# Mutating a nanobody against a DUF1540 protein

The starting design is a 112-residue nanobody that lies against its target with its framework as well as its three binding loops, CDR1 to CDR3. The target is a DUF1540 domain-containing protein from Micrococcales, possibly just one domain of it.

Starting nanobody: EVQLVESGGGLVQAGGSLRLSCVASGITISNHRMAWYRQPPGNERDWVATIIDGGLYYADSVKGRFTVSRDNAKNTLYLQMNSLEPEDTATYYCWDHDARIWGQGTLVTVSS

Target: MPVSIGLPIVSSCSVESCGYNHDGCHAGAISVGGAHGACHTFVDTESKGGADATAAVGACSLEECQHNENLMCTADSIAVGGSTDVADCLTFAARV

Here is the predicted structure of the unmutated complex.
């Protein structure tokens, strides 16, 4: 399968403690991994930074997600959420 | 045995409402990340809503129309679906993220 050129965007992120989250995720691109689908780009800082555009999903190591093809996300977009210091992909869907 | 069993699906006219239930047995779900997904005919399972301790989260397509909730005394997850549209037609699945268990699904058909 060819890798999609149009990467999914992070349509929302509810983790306000992340330095990239100011009116949405501005991290450029995020990486999702871990056993439960954590955002590995999360940074706990009071500074607000990042790119001028909404972040894309650059990589995902969760092969058990039905949206994962060749370690890339094929969903239309993802939502990130959780408690103050937990930033997980809520869009994750375990393969049947 | 650990099971999630969904119920409450059926045929409903556009604009109508349904409440889905997901009854858990063999585990207590009160502090688990629980979610609803739906699988439209011929498509993948799409995330609908999540309840995590301290928060409720919704896909953009259902915000304002659907409400996820949990009744700890009954060990049951609910999805209240209002203002239903034909695009909401799907099999709806309950997912326990902590236990990594799917329910068997309940079919919702929204007719125009």
């Amino acid at each position: 399968m060819p890798v999609s050129i149009g990467l999914p965007i992070v349509s929302s992120c509810s983790v306000e403690s992340c330095g990239y989250n100011h009116d949405g995720c501005h991290a450029g691109a995020i990486s999702v991994g871990g056993a439960h689908g954590a955002c590995h780009t999360f940074v706990d800082t009071e500074s607000k930074g990042g790119a001028d555009a909404t972040a894309a999903v650059g990589a995902c190591s969760l092969e058990e997600c039905q949206h994962n093809e060749n370690l890339m996300c094929t969903a239309d977009s993802i939502a990130v959420g959780g408690s103050t210091d937990v930033a997980d992909c809520l869009t994750f869907a375990a393969r049947v | 045995e650990v099971q999630l069993v969904e119920s409450g699906g059926g045929l409903v006219q556009a604009g109508g409402s349904l409440r889905l239930s997901c009854v858990a047995s063999g585990i207590t779900i009160s502090n688990h990340r629980m979610a609803w997904y739906r699988q439209p005919p011929g498509n993948e399972r799409d995330w609908v809503a999540t309840i995590i301790d301290g928060g409720l989260y919704y896909a953009d397509s259902v915000k304002g129309r659907f409400t996820v909730s949990r009744d700890n005394a009954k060990n049951t997850l609910y999805l209240q679906m209002n203002s239903l549209e034909p695009e909401d037609t799907a099999t709806y699945y309950c997912w326990d993220h902590d236990a990594r268990i799917w329910g068997q699904g309940t079919l919702v058909t929204v007719s125009s």

Numbering runs sequentially along each chain, with no antibody scheme. The binder's framework residues Tyr37 and Trp47 cover the target's stretch from Leu90 to Ala93, and Trp95 and Trp102 rest on its Ala94. Two binder arginines, Arg33 and Arg100, form salt bridges with target Asp88 and Glu64, respectively.

All structures and changes in binding here come from a computational model, not from measurement. Each variant mutates the incumbent, the best binder so far.

## 1. Tyr57 to Ser

Would mutating Tyr57 to Ser tighten or loosen the grip on the target? Loosen it, the model predicts.

In CDR2, Tyr57 lies against target Ser14 and Leu90 and hydrogen-bonds to the Gly82 backbone. Serine reaches only Leu90, touching it and bonding to its backbone. The binder shifts, and its new contacts apparently fail to repay the loss of Arg33's salt bridge and Tyr37's hold on target Phe92.

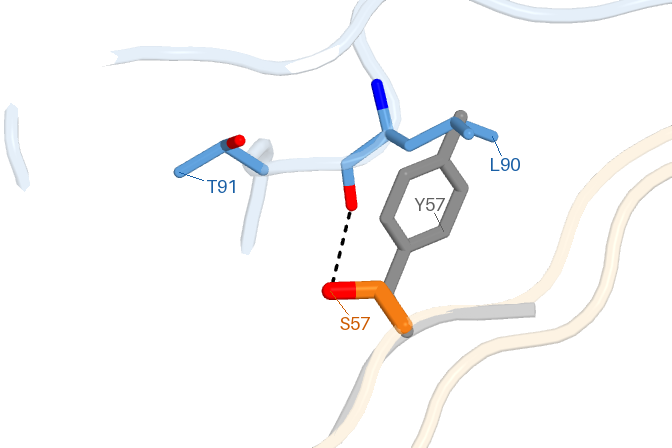
Tyr57 to Ser near target Leu90 and Thr91, with the old binder laid onto the new pose, the old side chain gray, the new one orange and target residues blue. Only one of the repeated predictions is pictured each time, with dashes for its possible hydrogen bonds; a bond that most other predictions lack is treated as absent in the text.

## 2. Ile52 to Arg, Arg100 to Leu

What do Ile52 to Arg and Arg100 to Leu do to the interaction? They greatly loosen it in the prediction.

Arg100, in CDR3, bonds to target Ala35, His36 and Glu64, which a leucine side chain cannot do. In CDR2, a long charged side chain replaces one that grazes target Gly82 and Leu90. No reliable pose emerges, and either mutation could be responsible.

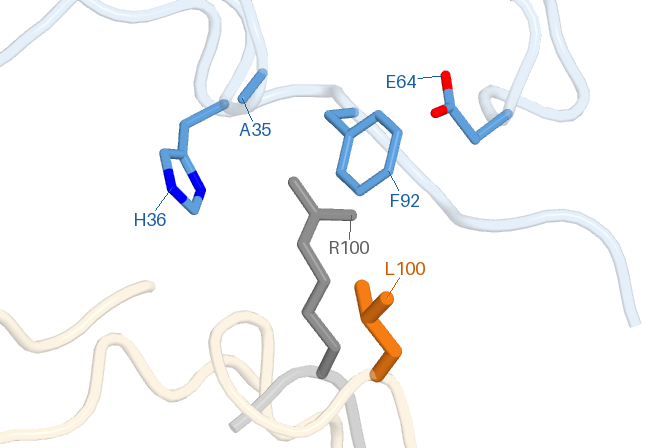
Arg100 to Leu beside target Ala35, His36, Glu64 and Phe92.

## 3. Arg33 to Met, Tyr57 to Ile

Would Arg33 to Met with Tyr57 to Ile make the binder better? Probably not; it looks far worse.

Methionine lacks the charge that pairs CDR1's Arg33 with target Asp88, and isoleucine lacks the ring that spans target Ser14 and Leu90. Both losses may matter, but the model cannot place this variant with confidence.

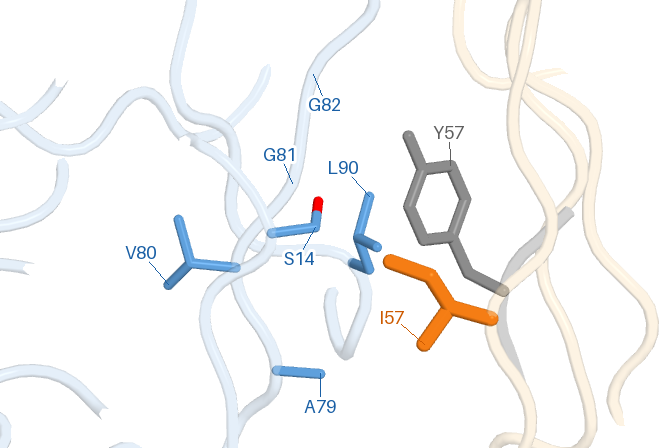
Tyr57 to Ile among target Ser14, Gly81, Gly82 and Leu90.

## 4. Tyr57 to Val, Trp95 to Ile

Would Tyr57 to Val and Trp95 to Ile strengthen or weaken the grip? Weaken it sharply, by prediction.

Two aromatics become smaller, branched residues, and the pose turns uncertain. The likely cost is lost packing, from position 57 onto target Ser14 and Leu90 and from CDR3's position 95 onto target Ala94.

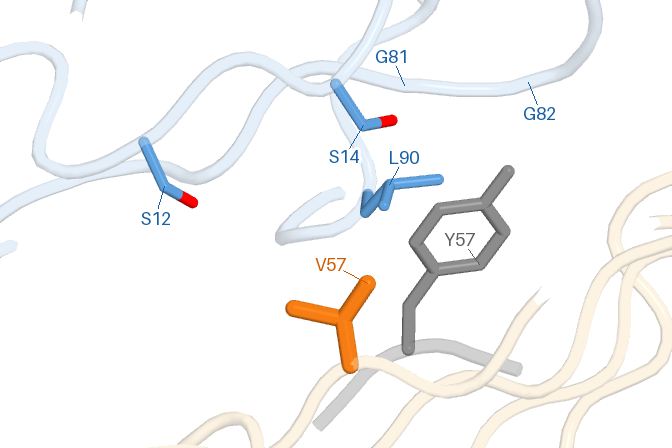
Tyr57 to Val near target Ser14, Gly81, Gly82 and Leu90.

## 5. Arg33 to Asp, Tyr57 to Asn

How does the interaction respond to Arg33 to Asp with Tyr57 to Asn? It is predicted to become much looser.

Aspartate puts a negative charge where arginine pairs with target Asp88, plausibly turning attraction into repulsion. Asparagine also gives up the ring over target Leu90, and no convincing arrangement remains.

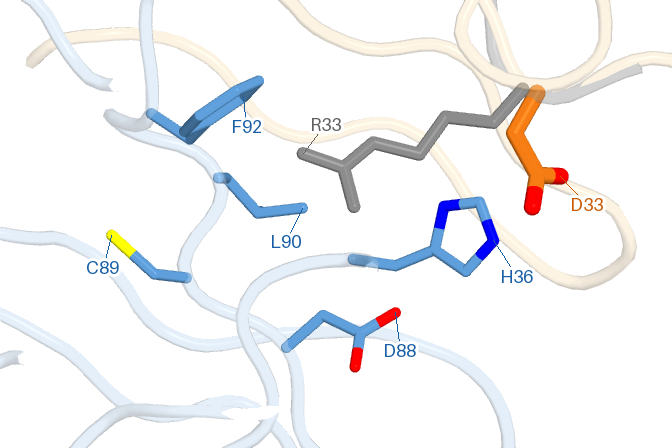
Arg33 to Asp, laid onto the earlier design's pose, near target His36, Asp88 and Cys89.

## 6. His97 to Phe, Arg100 to His

Would His97 to Phe and Arg100 to His improve the binder? Probably not; it comes out far worse.

In CDR3, His97 nestles against target His36 and Phe92 and hydrogen-bonds to the His36 backbone. A phenyl ring cannot make that bond, while a short, mostly neutral histidine at 100 is unlikely to keep the bridge to target Glu64. The new contacts are too uncertain to read.

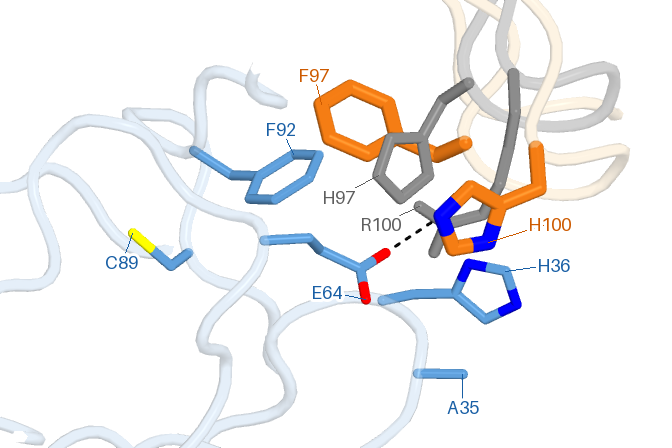
His97 to Phe and Arg100 to His beside target Ala35, His36, Glu64 and Phe92.

## 7. His97 to Ile

Would His97 to Ile alone tighten or loosen the grip? Loosen it greatly, the model says, leaving no dependable pose.

This single mutation isolates position 97. Histidine's flat, polar ring seems to suit target His36 and Phe92 in a way that a branched hydrocarbon does not.

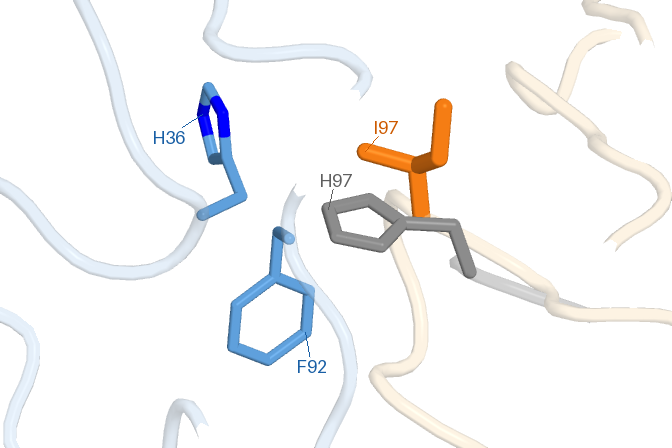
His97 to Ile with target His36 and Phe92.

## 8. Arg33 to Ser, Thr50 to Glu

What do Arg33 to Ser and Thr50 to Glu do to the interaction? They are expected to weaken it severely.

Serine forfeits the bridge to target Asp88. In CDR2, Thr50 only brushes target Leu90, and glutamate would bring charge to that greasy side chain. Without a settled pose, both explanations are tentative.

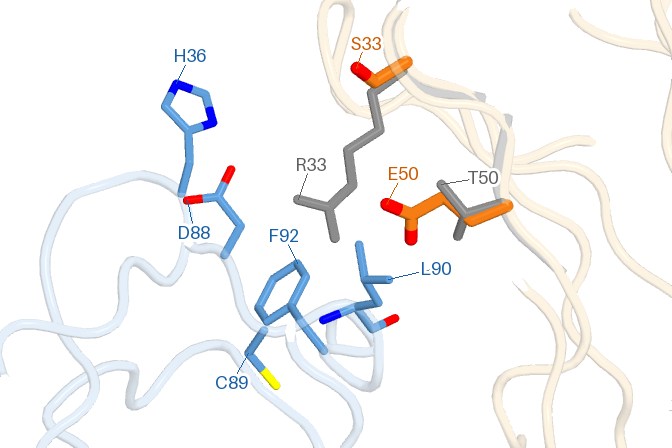
Arg33 to Ser and Thr50 to Glu, laid onto the earlier design's pose, near target Asp88, Cys89 and Leu90.

## 9. Asp98 to Glu, Arg100 to Phe

Would Asp98 to Glu with Arg100 to Phe make the binder better? Probably, yes, and this variant becomes the incumbent.

Phe100 trades arginine's polar bonds for packing against target Phe92. Nearby in CDR3, Glu98 just reaches target His36, whereas aspartate has no steady contact. Ring against ring is an appealing explanation, though neither mutation is tested alone.

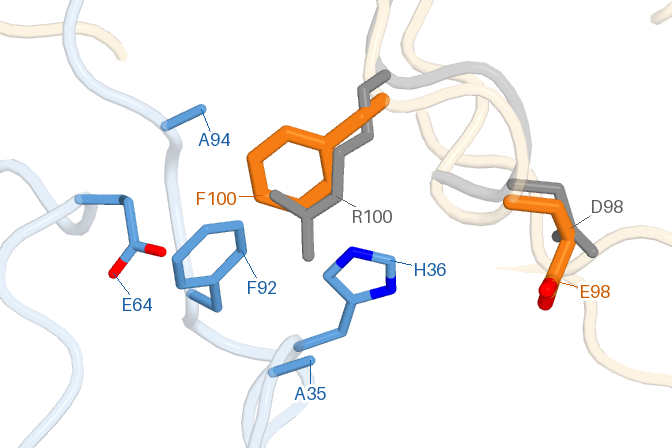
Asp98 to Glu and Arg100 to Phe near target His36, Glu64 and Phe92.

## 10. Tyr57 to Phe, Phe100 to Leu

Would Tyr57 to Phe and Phe100 to Leu tighten or loosen the grip? The predicted grip is far looser.

Position 57, resting on target Ser14 and Leu90, loses only a hydroxyl, while position 100 loses the ring that meets target Phe92. The second is the larger chemical change, but there is no trustworthy pose to separate their effects.

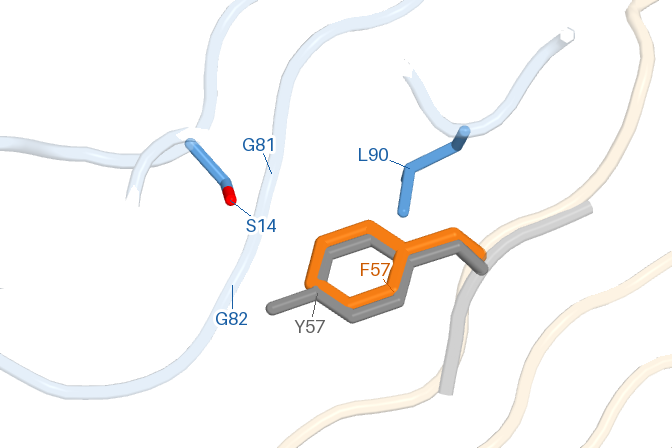
Tyr57 to Phe beside target Ser14, Gly81, Gly82 and Leu90.

## 11. Ile52 to Val

What does Ile52 to Val do to the interaction? It loosens the modelled interaction drastically.

Ile52 only skims target Gly82, Ser83 and Leu90, yet removing one carbon leaves the binder's placement in doubt. These light contacts do not explain so large an effect.

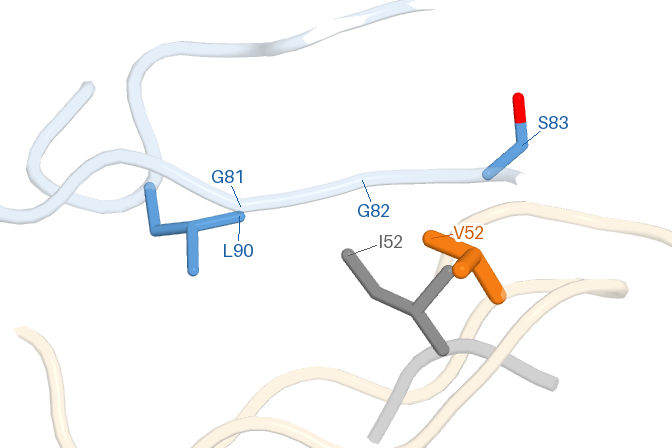
Ile52 to Val near target Gly81, Gly82, Ser83 and Leu90.

## 12. Gly55 to Glu, Tyr57 to Phe

Would Gly55 to Glu with Tyr57 to Phe improve the binder? Probably, yes; both CDR2 mutations pass into the incumbent.

Phe57 keeps the packing against target Ser14 and Leu90 and adds Gly81 and Gly82, whose bare backbone can accommodate a flat ring. Position 55 has no lasting contact before or after, though it could act indirectly. The result hints that Leu100 is the trouble in variant 10.

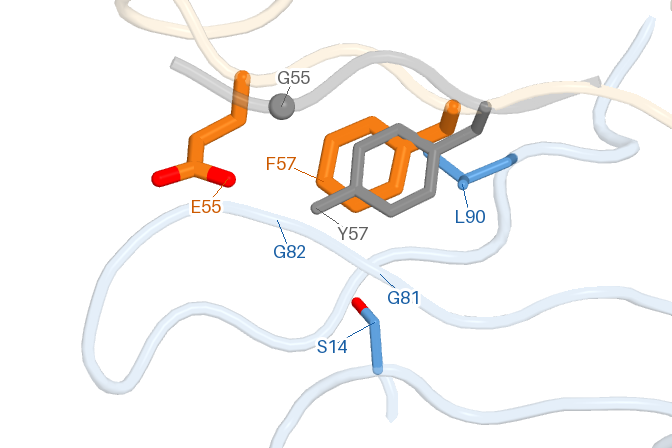
Gly55 to Glu and Tyr57 to Phe with target Ser14, Gly81, Gly82 and Leu90.

## 13. Phe57 to Leu

Would Phe57 to Leu firm up or slacken the grip? Slacken it greatly, according to the model, which finds no clear pose.

Leucine is hydrophobic too, but probably cannot spread across target Ser14, Gly81, Gly82 and Leu90 as the ring does.

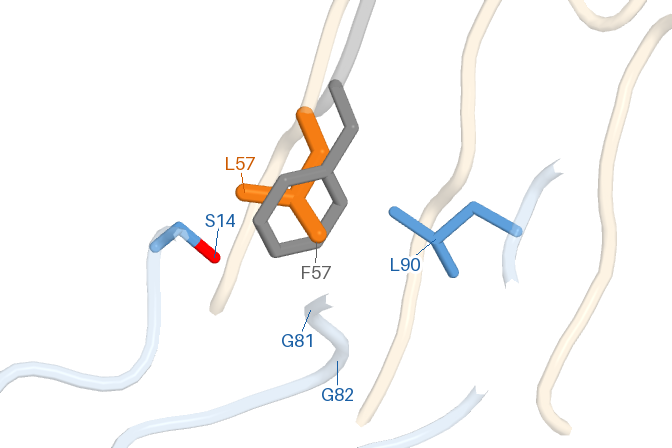
Phe57 to Leu among target Ser14, Gly81, Gly82 and Leu90.

## 14. Thr50 to Leu, Phe100 to Tyr

What happens to the interaction with Thr50 to Leu and Phe100 to Tyr? It is computed to be far weaker.

In the incumbent, Thr50 now sits against target Leu90, and Phe100 against target His36, Glu64 and Phe92. The added hydroxyl may crowd that site, or leucine may fit poorly at 50; the pose is too doubtful to tell.

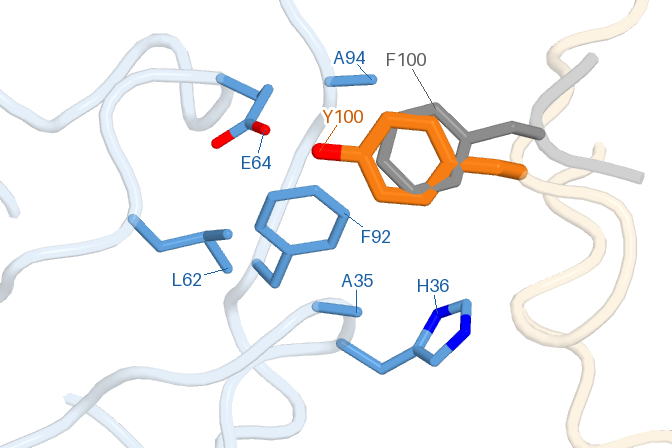
Phe100 to Tyr near target His36, Leu62, Glu64 and Phe92.

## 15. Trp95 to Leu

Would Trp95 to Leu make the binder better? Probably not; it looks much worse and has no well-defined placement.

Trp95 now covers target Phe92 as well as Ala94. Leucine is presumably too small to fill that space, as isoleucine may be in variant 4.

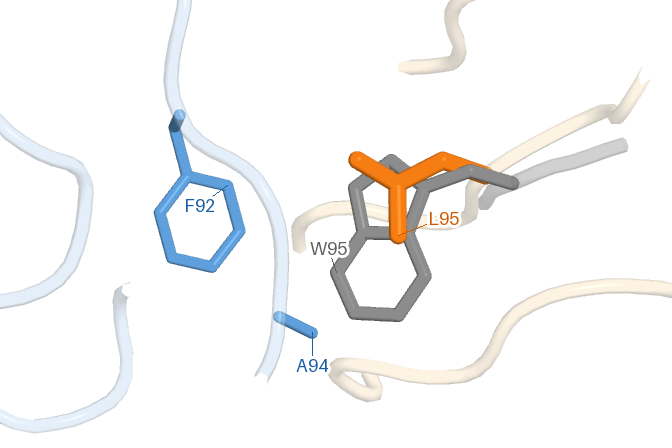
Trp95 to Leu beside target Phe92 and Ala94.

## 16. Thr50 to Ile, Phe100 to Pro

Would Thr50 to Ile and Phe100 to Pro tighten or loosen the grip? Loosen it severely, the prediction suggests.

Proline removes the aromatic face against target His36, Glu64 and Phe92 and may distort CDR3. Isoleucine's effect beside target Leu90 cannot be separated from this, and the pose is unresolved.

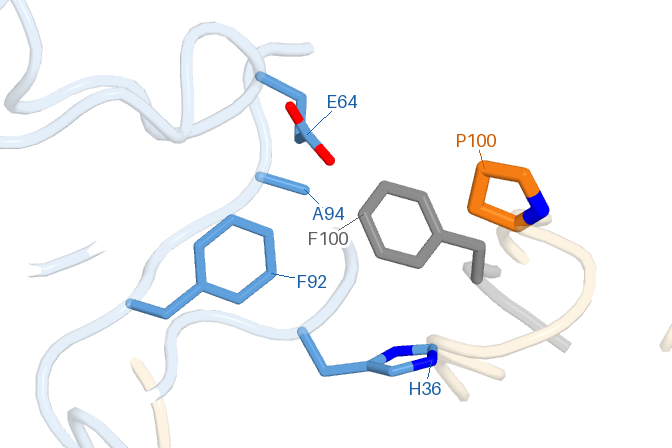
Phe100 to Pro near target His36, Glu64, Phe92 and Ala94.

## 17. Thr50 to Trp

What does Thr50 to Trp do to the interaction? It tightens the predicted interaction, giving a new incumbent.

Tryptophan still packs against target Leu90 and adds a hydrogen bond to its backbone, a double role that plausibly explains the gain. Elsewhere, binder Arg33 and His97 gain contacts with target His36, while Arg33 releases the target's Cys89 backbone and binder Trp47 leaves target Ala79.

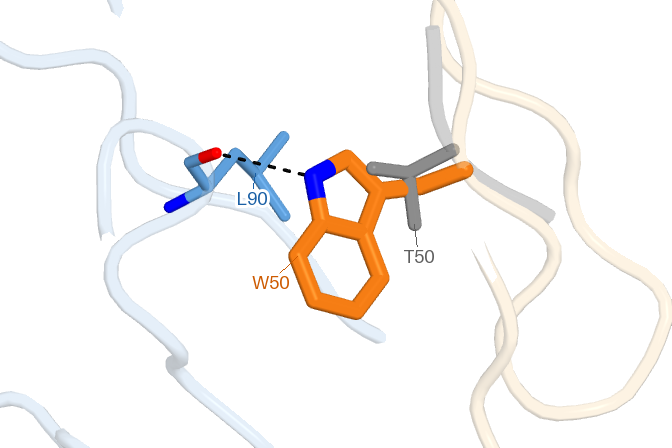
Thr50 to Trp beside target Leu90.

## 18. Arg33 to Gln

Would Arg33 to Gln improve the binder? Probably not; it appears far worse.

Arginine leans on target His36 and forms the salt bridge with Asp88, whereas the shorter, neutral glutamine scarcely reaches Asp88. This lone mutation suggests that the site needs arginine's charge, its length or both.

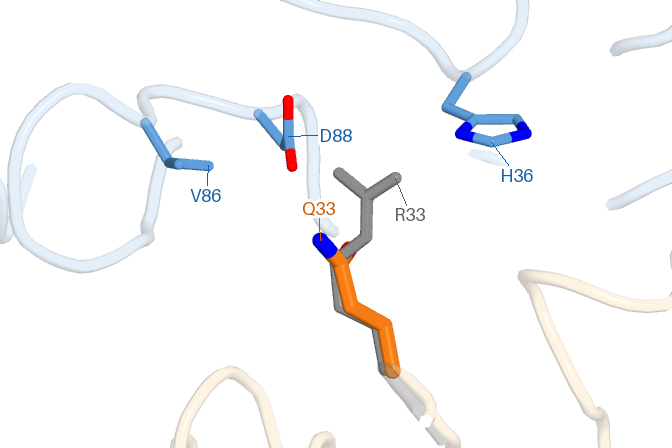
Arg33 to Gln near target His36, Val86 and Asp88.

## 19. Phe57 to Leu, His97 to Tyr

Would Phe57 to Leu with His97 to Tyr tighten or loosen the grip? The model expects a much looser grip and offers no firm pose.

Leu57 is already costly alone in variant 13. The bulkier tyrosine may also disrupt His97's bonds to target His36, but its share is unknown.

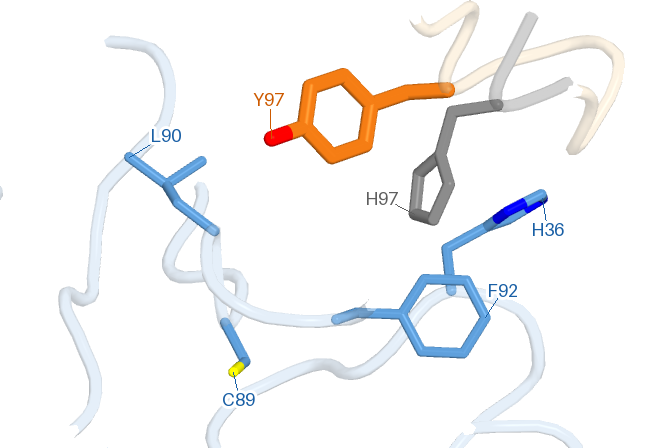
His97 to Tyr among target His36, Cys89, Leu90 and Phe92.

## What this target wants

Variant 17 is the best design overall, carrying Thr50 to Trp, Gly55 to Glu, Tyr57 to Phe, Asp98 to Glu and Arg100 to Phe. It is predicted to be far better than the start, with moderate confidence in its interface.

Final nanobody: EVQLVESGGGLVQAGGSLRLSCVASGITISNHRMAWYRQPPGNERDWVAWIIDGELFYADSVKGRFTVSRDNAKNTLYLQMNSLEPEDTATYYCWDHEAFIWGQGTLVTVSS

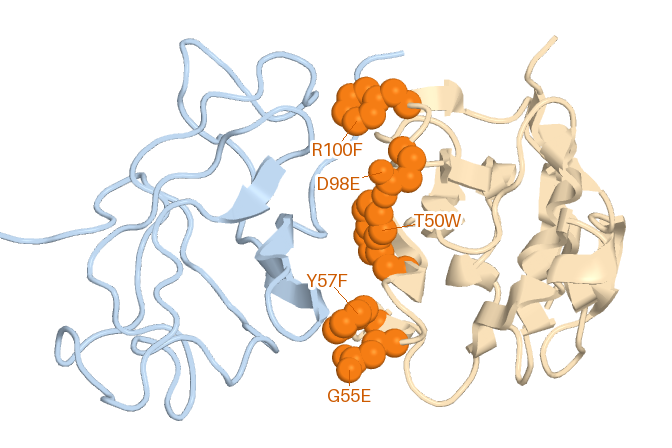
The whole final complex, with the target pale blue, the binder pale orange and the side chains that differ from the start as orange spheres.

The predictions favor aromatic cover over the target's stretch from Leu90 to Ala94. Binder Trp47, Trp50 and Phe57 gather around Leu90, while Tyr37, Trp95, Phe100 and Trp102 cover the target's Phe92 to Ala94. They also favor two polar anchors on the binder: a long, positive Arg33 for target Asp88, and a hydrogen-bonding His97 for target His36. Binder Phe57 and Phe100 arrive together with Glu55 and Glu98, respectively, so their separate contributions remain uncertain.

The predictions disfavor neutral or acidic residues at binder position 33, replacing His97, shortening Ile52, and exchanging the rings at 57, 95 or 100 for aliphatic side chains. Hydrophobicity alone seems insufficient: in the model, this target prefers broad, flat rings backed by well-placed polar bonds.